A Minibinder for a GGDEF Domain-Containing Protein

The target was a GGDEF domain-containing protein, of which the sequence used may represent a single domain. Its binding site consisted of a helix and neighbouring loop residues. All structures and effects described here were computed predictions, and none was tested by experiment.

Target sequence: MSQQPVRISRQHWQALLAELEDARRQRHLVTYRALIERLKLPSPAMQILTAALEHLAALDAHADRPLRSALVISQGASRLPRPGFFECASRLGRFIGASDGFAAASWHAGEVARVFEFEYPEVP

Starting binder sequence: MIIKVNVDGKEYEFELSDEAIELMRKYGKYMNEFGPLYFEAEKRGDKKLMKIIEIILSVFVQVLFQ

Backbone model:
């Protein structure tokens, strides 16, 4: 039995990029829940969002840019992305370490700082 | 600006100038360098150094994330 890929619409994709650029300029983080609600993502919303964020991370990594997807965090005291983000960053050669410890937290803080200071190209 | 952080149940308070805040934002990208340092401290059982590094991260996180 194969799983069907989950796809974000072009309109939702562009809105996601706009939300992240807004967060970047304001030096804010945003939660997965807030993005799902603001973008009005259809079911299965979390799967759609996380797939889009992994795709964005790959685009940024291949262009040697900081990973904008680092701006999206879980709701809770840790203020870190879900473990899948760190697994994705590892596959992209950008992170080494366990996804649930100080290495992840310190790397994430540094990556967010890089995102805040980086000037991303405007996308069509 | 007054930065308050809680690490291991203990509150720390730091007053930082606007210049210090701007430098921390500019150089926050190097926070990942503390990962290997923390791992080395943990390997040696140096709990004092581990706590110092945790405090530093907490302060940077608060400065970086508005």
């Amino acid at each position: 039995m194969s799983q069907q890929p989950v796809r974000i619409s072009r309109q939702h994709w562009q809105a996601l990029l706009a939300e992240l650029e807004d967060a970047r300029r304001q030096r804010h983080l945003v939660t997965y829940r807030a993005l799902i609600e603001r973008l009005k993502l259809p079911s299965p919303a979390m799967q759609i969002l996380t797939a889009a964020l992994e795709h964005l991370a790959a685009l940024d990594a291949h262009a040697d840019r900081p990973l904008r997807s680092a701006l999206v965090i879980s709701q809770g005291a840790s203020r870190l992305p879900r473990p899948g983000f760190f697994e994705c960053a590892s596959r992209l050669g950008r992170f080494i370490g366990a996804s649930d410890g100080f290495a992840a937290a310190s790397w994430h803080a540094g990556e967010v700082a890089r995102v805040f200071e980086f000037e991303y190209p405007e996308v069509p | 600006m007054i930065i308050k952080v809680n690490v291991d149940g203990k509150e720390y308070e730091f007053e930082l100038s606007d210049e210090a805040i701007e430098l921390m934002r500019k150089y926050g990208k190097y926070m990942n360098e503390f990962g290997p340092l923390y791992f080395e401290a943990e390997k040696r059982g140096d709990k004092k150094l581990m706590k110092i590094i945790e405090i530093i991260l907490s302060v940077f996180v608060q400065v970086l994330f508005q």

The target helix ran from Phe102, past small residues such as Ser106, Ala109 and Gly110, to Phe116 and Glu117, while loops supplied Arg27, Leu29 and Arg79. The 66-residue binder met this surface with two helices. Each variant was made from the working design, the best binder up to that point, and compared with it.

Replacing binder Asn32 with Gln and Glu54 with Lys was predicted to improve binding greatly. On the first helix, Asn32 had touched target Trp107 and formed a backbone hydrogen bond with Ser106. The longer Gln lay against target Trp107 and Gly110 and hydrogen-bonded to Glu111 and the Trp107 backbone, while the backbone of binder Met31 now bonded to Ser106. On the second helix, position 54 touched target Phe102 before and after. The amide's added reach offered a plausible explanation, although neither replacement was tried alone. Both entered the working design.

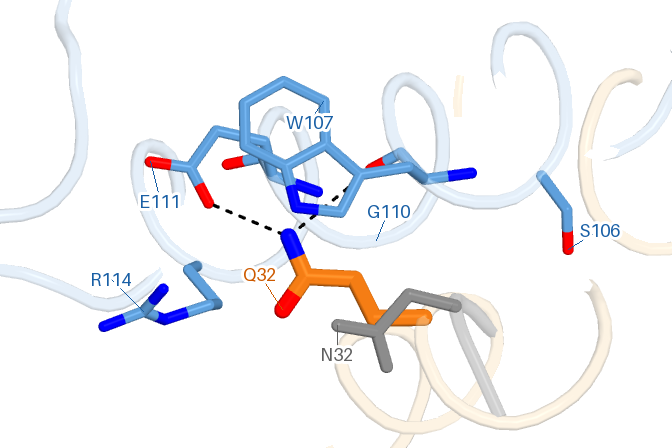
Asn32 to Gln, with the old side chain gray, the new one orange, and target residues including Trp107 and Glu111 blue. Throughout, dashed lines are the polar contacts of just the one model drawn; the text goes by what most predictions agree on, which may be fewer bonds.

The variant with Met31 to Gly and Gln32 to Met was a far worse predicted binder than the working design. It could not be placed reliably on the target. Gly removed the side chain that had covered target Ala109, and Met lacked Gln's hydrogen-bonding amide, so either could have been responsible.

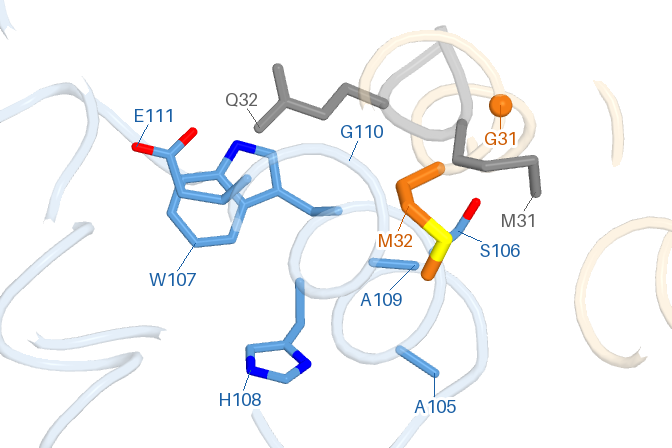
Met31 to Gly and Gln32 to Met, overlaid on the earlier pose beside target Ser106 through Glu111.

With Gln32 to Asp and Phe65 to His, the modelled hold on the target was much looser. No dependable pose emerged. Asp would have brought a negative charge near target Glu111, and His a more polar ring to where Phe had met target Leu29 and Val112.

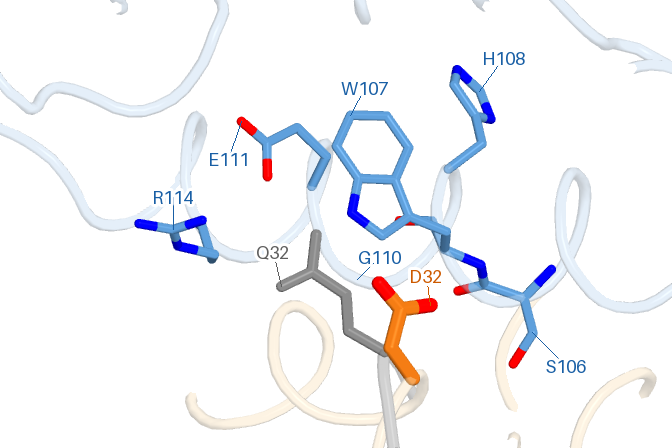
Gln32 to Asp, overlaid on the earlier pose near target Trp107 and Glu111.

Arg25 to Trp and Phe65 to Leu, placed in the working design, shifted predicted binding favorably. Arg25 had only grazed target Arg27 and Glu117, whereas Trp rested against Arg27, Ala113 and Phe116, and binder Glu22 gained a salt bridge to Arg27. Exchanging a like charge for a broad aromatic face probably suited this patch. Position 65 moved from target Leu29 and Val112 to Arg79, binder Leu64 moved from target Ala113 to Leu29 and Phe116, and binder Phe34 left target Phe102. Both replacements were carried forward, their separate contributions unknown.

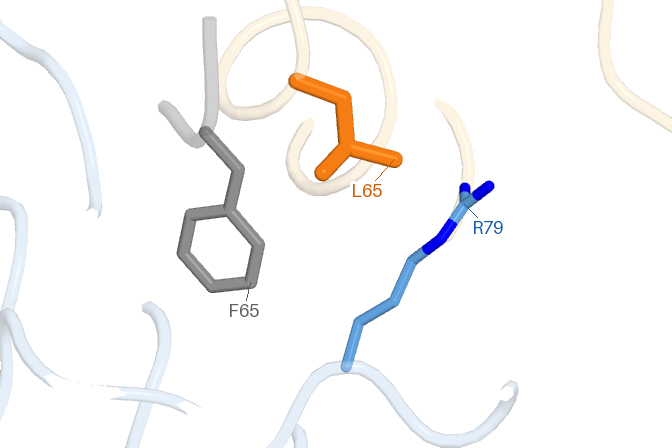
Phe65 to Leu beside target Arg79, with the old binder overlaid on the new pose.

Met31 to Ala with Phe39 to Ile was predicted to impair binding severely. Ala preserved the contacts with target Ser106 and Ala109, but Ile lost Phe's contact with Ala103. Despite new backbone bonds to Ser106, the salt bridge to target Arg27 and the hydrogen bond to Glu111 disappeared. The larger side chains may have helped seat the first helix.

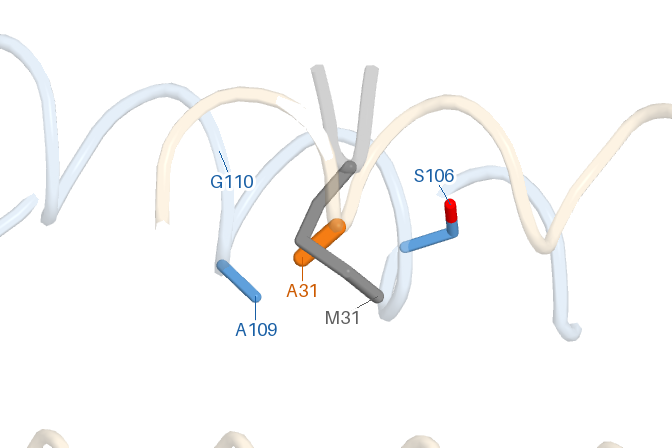
Met31 to Ala near target Ser106, Ala109 and Gly110.

The variant carrying Ile53 to Asp and Leu57 to Phe was computed to be a much poorer binder. Its position on the target was uncertain. Both original side chains had lain against target Phe102, with Leu57 also reaching Ala105, so a charge or a bulky ring may have disrupted this nonpolar cluster.

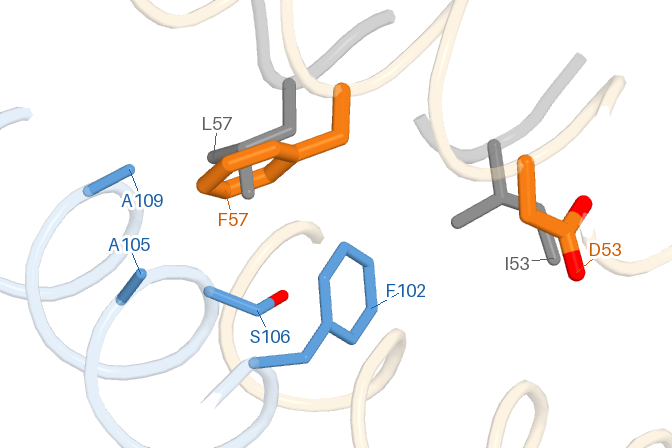
Ile53 to Asp and Leu57 to Phe, with target Phe102 and Ala105.

After Val61 to Ile and Leu64 to Ile, the predicted hold was looser. Val61 had made no consistent contact, while Ile61 reached target Ala105, Ser106 and Ala109. Position 64 traded target Leu29 and Phe116 for Val112 and Ala113. The binder shifted, separating its Tyr38 from target Phe102 and breaking the Met31 backbone bond, so the new packing apparently did not repay what it displaced.

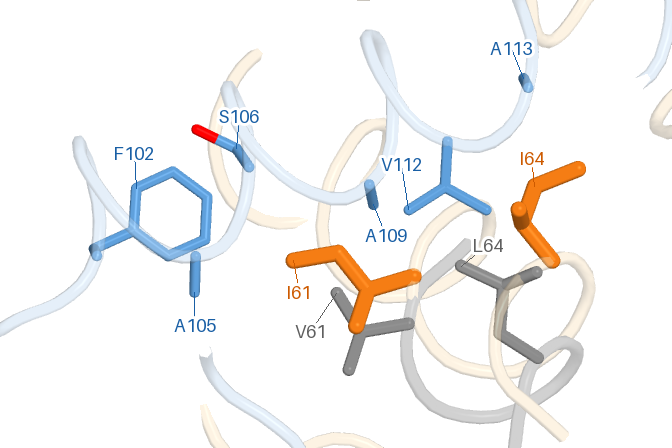
Val61 to Ile and Leu64 to Ile near target Ala109 and Val112, with the old binder overlaid on the new pose.

Introducing Lys29 to Glu and Gly35 to Ser shifted computed binding very unfavorably. Position 29 stayed against target Arg114, where an opposite charge might have been expected to help, but no salt bridge appeared. Gly35 had skimmed target Phe102, Ala103 and Ser106; Ser pressed on Ala103, and binder Leu64 lost target Leu29. Crowding at position 35 was one possible cause.

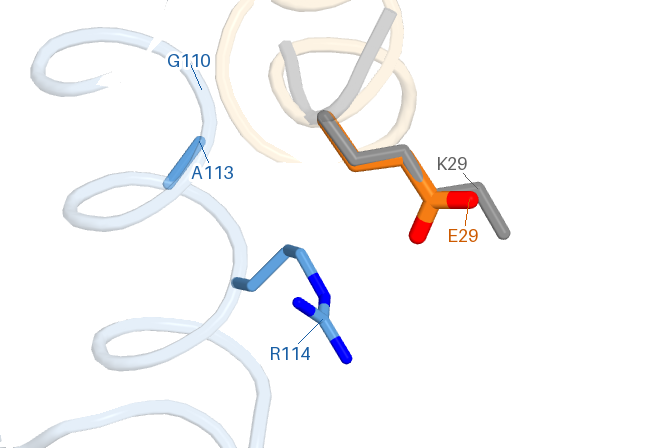
Lys29 to Glu near target Ala113 and Arg114.

Trp25 to Arg with Lys29 to Glu was predicted to weaken binding greatly. Trp's packing on target Arg27, Ala113 and Phe116 gave way to a positive charge close to Arg27, and the salt bridge from binder Glu22 was lost. Glu29 again touched target Arg114. The result fitted a preference for an aromatic residue at position 25, though Glu29 may have shared the blame.

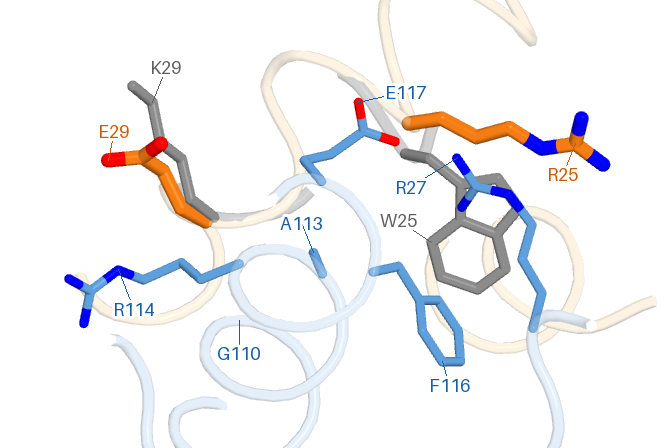
Trp25 to Arg and Lys29 to Glu, with target Arg27, Arg114 and Phe116.

The Met31 to Leu and Tyr38 to Val variant was a far weaker binder in the model. Leu touched target Ala109 and Gly110 but lacked the backbone bond to Ser106, and the short Val scarcely reached Phe102, on which Tyr had rested. The pose changed, and binder Glu22 and Trp25 both lost target Arg27, showing how the effects of a local change could spread along the interface.

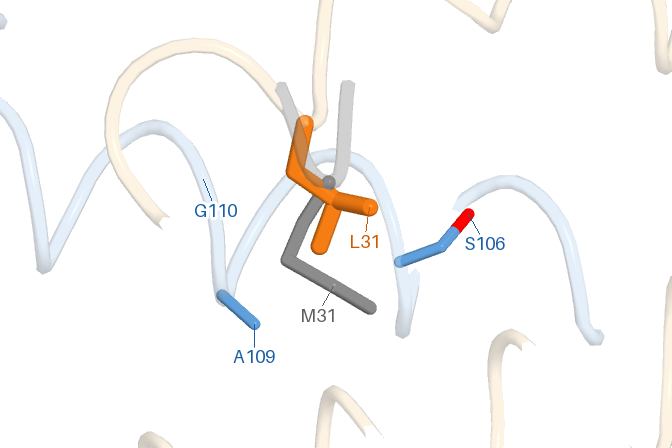
Met31 to Leu near target Ser106, Ala109 and Gly110.

With Lys29 to Asn and Leu65 to Gln, the expected hold was much looser. The new residues met the same target partners as the old, Arg114 and Arg79 respectively, so the contacts did not explain the decline.

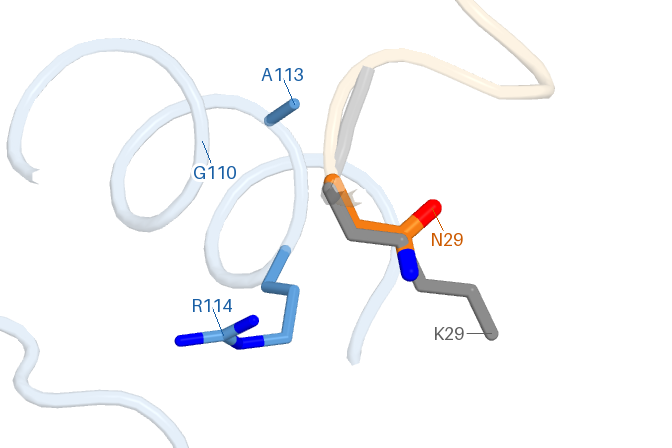
Lys29 to Asn near target Ala113 and Arg114.

Trp25 to Arg and Gln32 to Asn, which restored two starting residues, moved predicted binding sharply for the worse. No trustworthy pose was found. The result supported a role for Trp's packing, Gln's reach or both, since the retained Lys54 and Leu65 did not suffice.

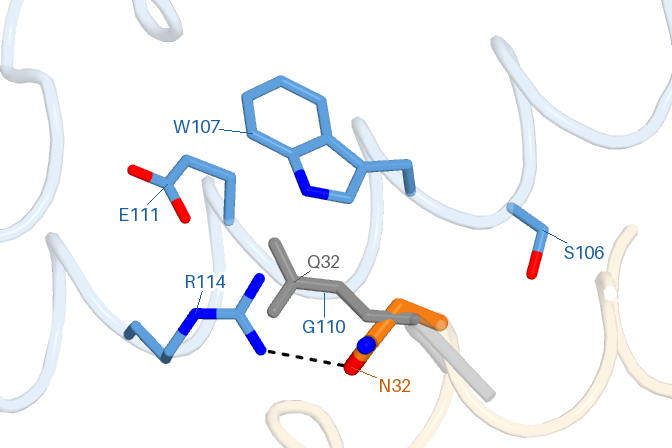
Gln32 to Asn near target Trp107, Gly110 and Glu111.

Gly35 to Phe with Phe60 to Leu was computed to impair binding greatly. Where Gly had hardly met the target, Phe contacted Ala103, Ser106 and Trp107, while Leu60 lost Phe's contact with target Ala109. The binder moved, and its Glu22 and Trp25 parted from target Arg27. The new ring may have acted as a wedge between closely spaced helices.

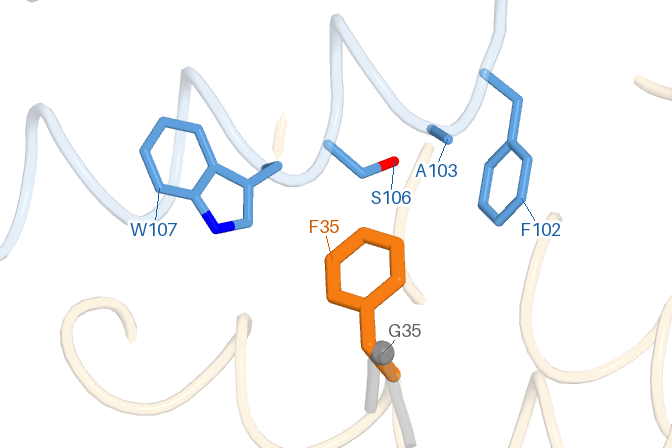
Gly35 to Phe near target Ala103, Ser106 and Trp107, with the old binder overlaid on the new pose.

The variant with Lys54 to Val and Leu65 to Tyr was a much worse predicted binder. Val still touched target Phe102, and Tyr added target Leu29 to the existing Arg79 contact. However, binder Leu64 lost that same leucine, and binder Trp25 lost target Ala113. Tyr may have competed with its neighbour, and Val, which favors helices less than Lys, may also have contributed.

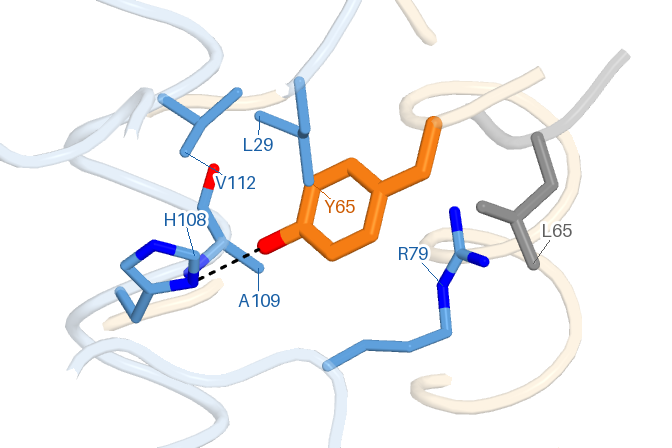
Leu65 to Tyr near target Leu29 and Arg79, with the old binder overlaid on the new pose.

Following Phe60 to Ser and Val61 to Met, the modelled hold was far looser. Ser gave up target Ala109, which Met reached from the previously unengaged position 61. Other contacts formed, but the salt bridge to target Arg27 broke, and binder Trp25 left target Ala113 and Phe116. Covering Ala109 from the adjacent position seemed a poor substitute.

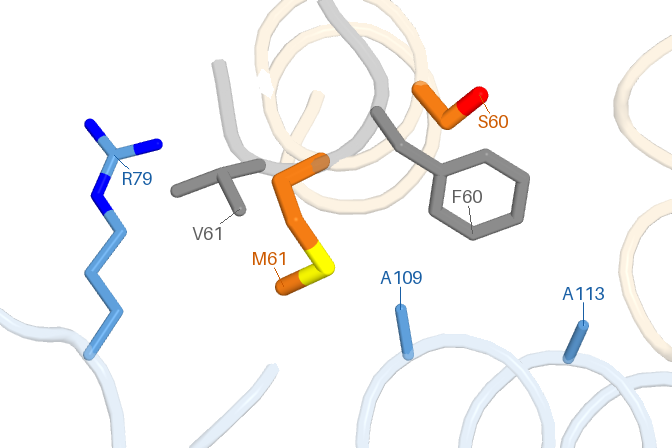
Phe60 to Ser and Val61 to Met, with target Arg79, Ala109 and Ala113.

Placing Met31 to Leu and Gln32 to Leu in the working design shifted predicted binding very unfavorably. The complex could not be modelled with confidence. Leu32 had no side-chain group to reproduce Gln's hydrogen bonds to target Trp107 and Glu111, which was a likely contributor.

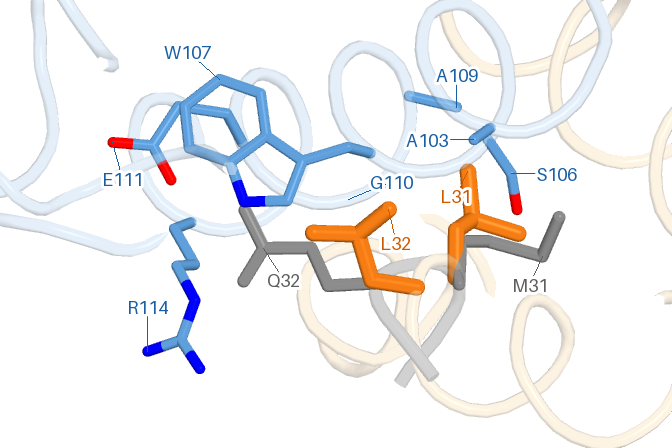
Met31 to Leu and Gln32 to Leu, overlaid on the earlier pose near target Trp107, Ala109 and Glu111.

Met31 to Leu with Gly35 to Ala was expected to impair binding severely. Again no reliable pose emerged. Branching beside target Ala109 or an extra methyl group near Ala103 and Ser106 might have spoiled a close fit.

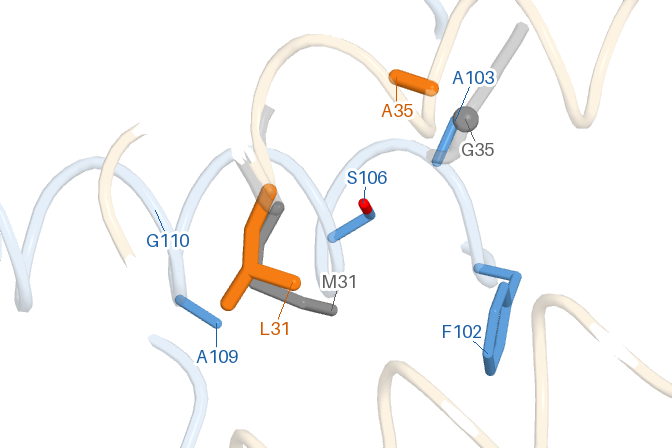
Met31 to Leu and Gly35 to Ala, with target Ala103, Ser106 and Ala109.

The best design overall combined Arg25 to Trp, Asn32 to Gln, Glu54 to Lys and Phe65 to Leu. It had a confidently modelled interface and was predicted to bind far better than the starting binder.

Final binder sequence: MIIKVNVDGKEYEFELSDEAIELMWKYGKYMQEFGPLYFEAEKRGDKKLMKIIKIILSVFVQVLLQ

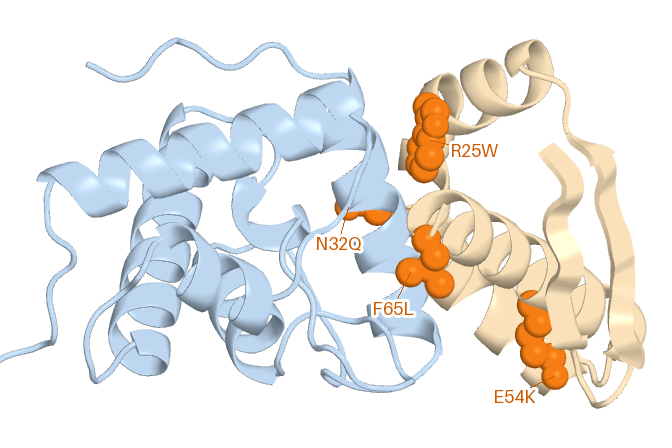
The final complex, with the target pale blue, the binder pale orange and side chains that differ from the start as orange spheres.

Because replacements came in pairs, preferences at single positions remained inferences. On the binder's first helix, the predictions favored an aromatic Trp25 and an acidic Glu22 at target Arg27, an unbranched Met31 over target Ala109, and the long amide of Gln32 at target Trp107 and Glu111. Around target Phe102 and Ala103, they favored packing from binder Tyr38, Phe39, Ile53, Lys54 and Leu57. Nonpolar side chains completed the interface, with Phe60 on target Ala109, Leu64 on target Leu29 and Phe116, and Leu65 on target Arg79.

The predictions disfavored variants that put a positive charge beside target Arg27, shortened or removed the amide side chain at binder position 32, gave Gly35 a side chain, or replaced Lys29. They also disfavored added bulk that gained local contacts while pulling binder Trp25 or Leu64 away from its partners.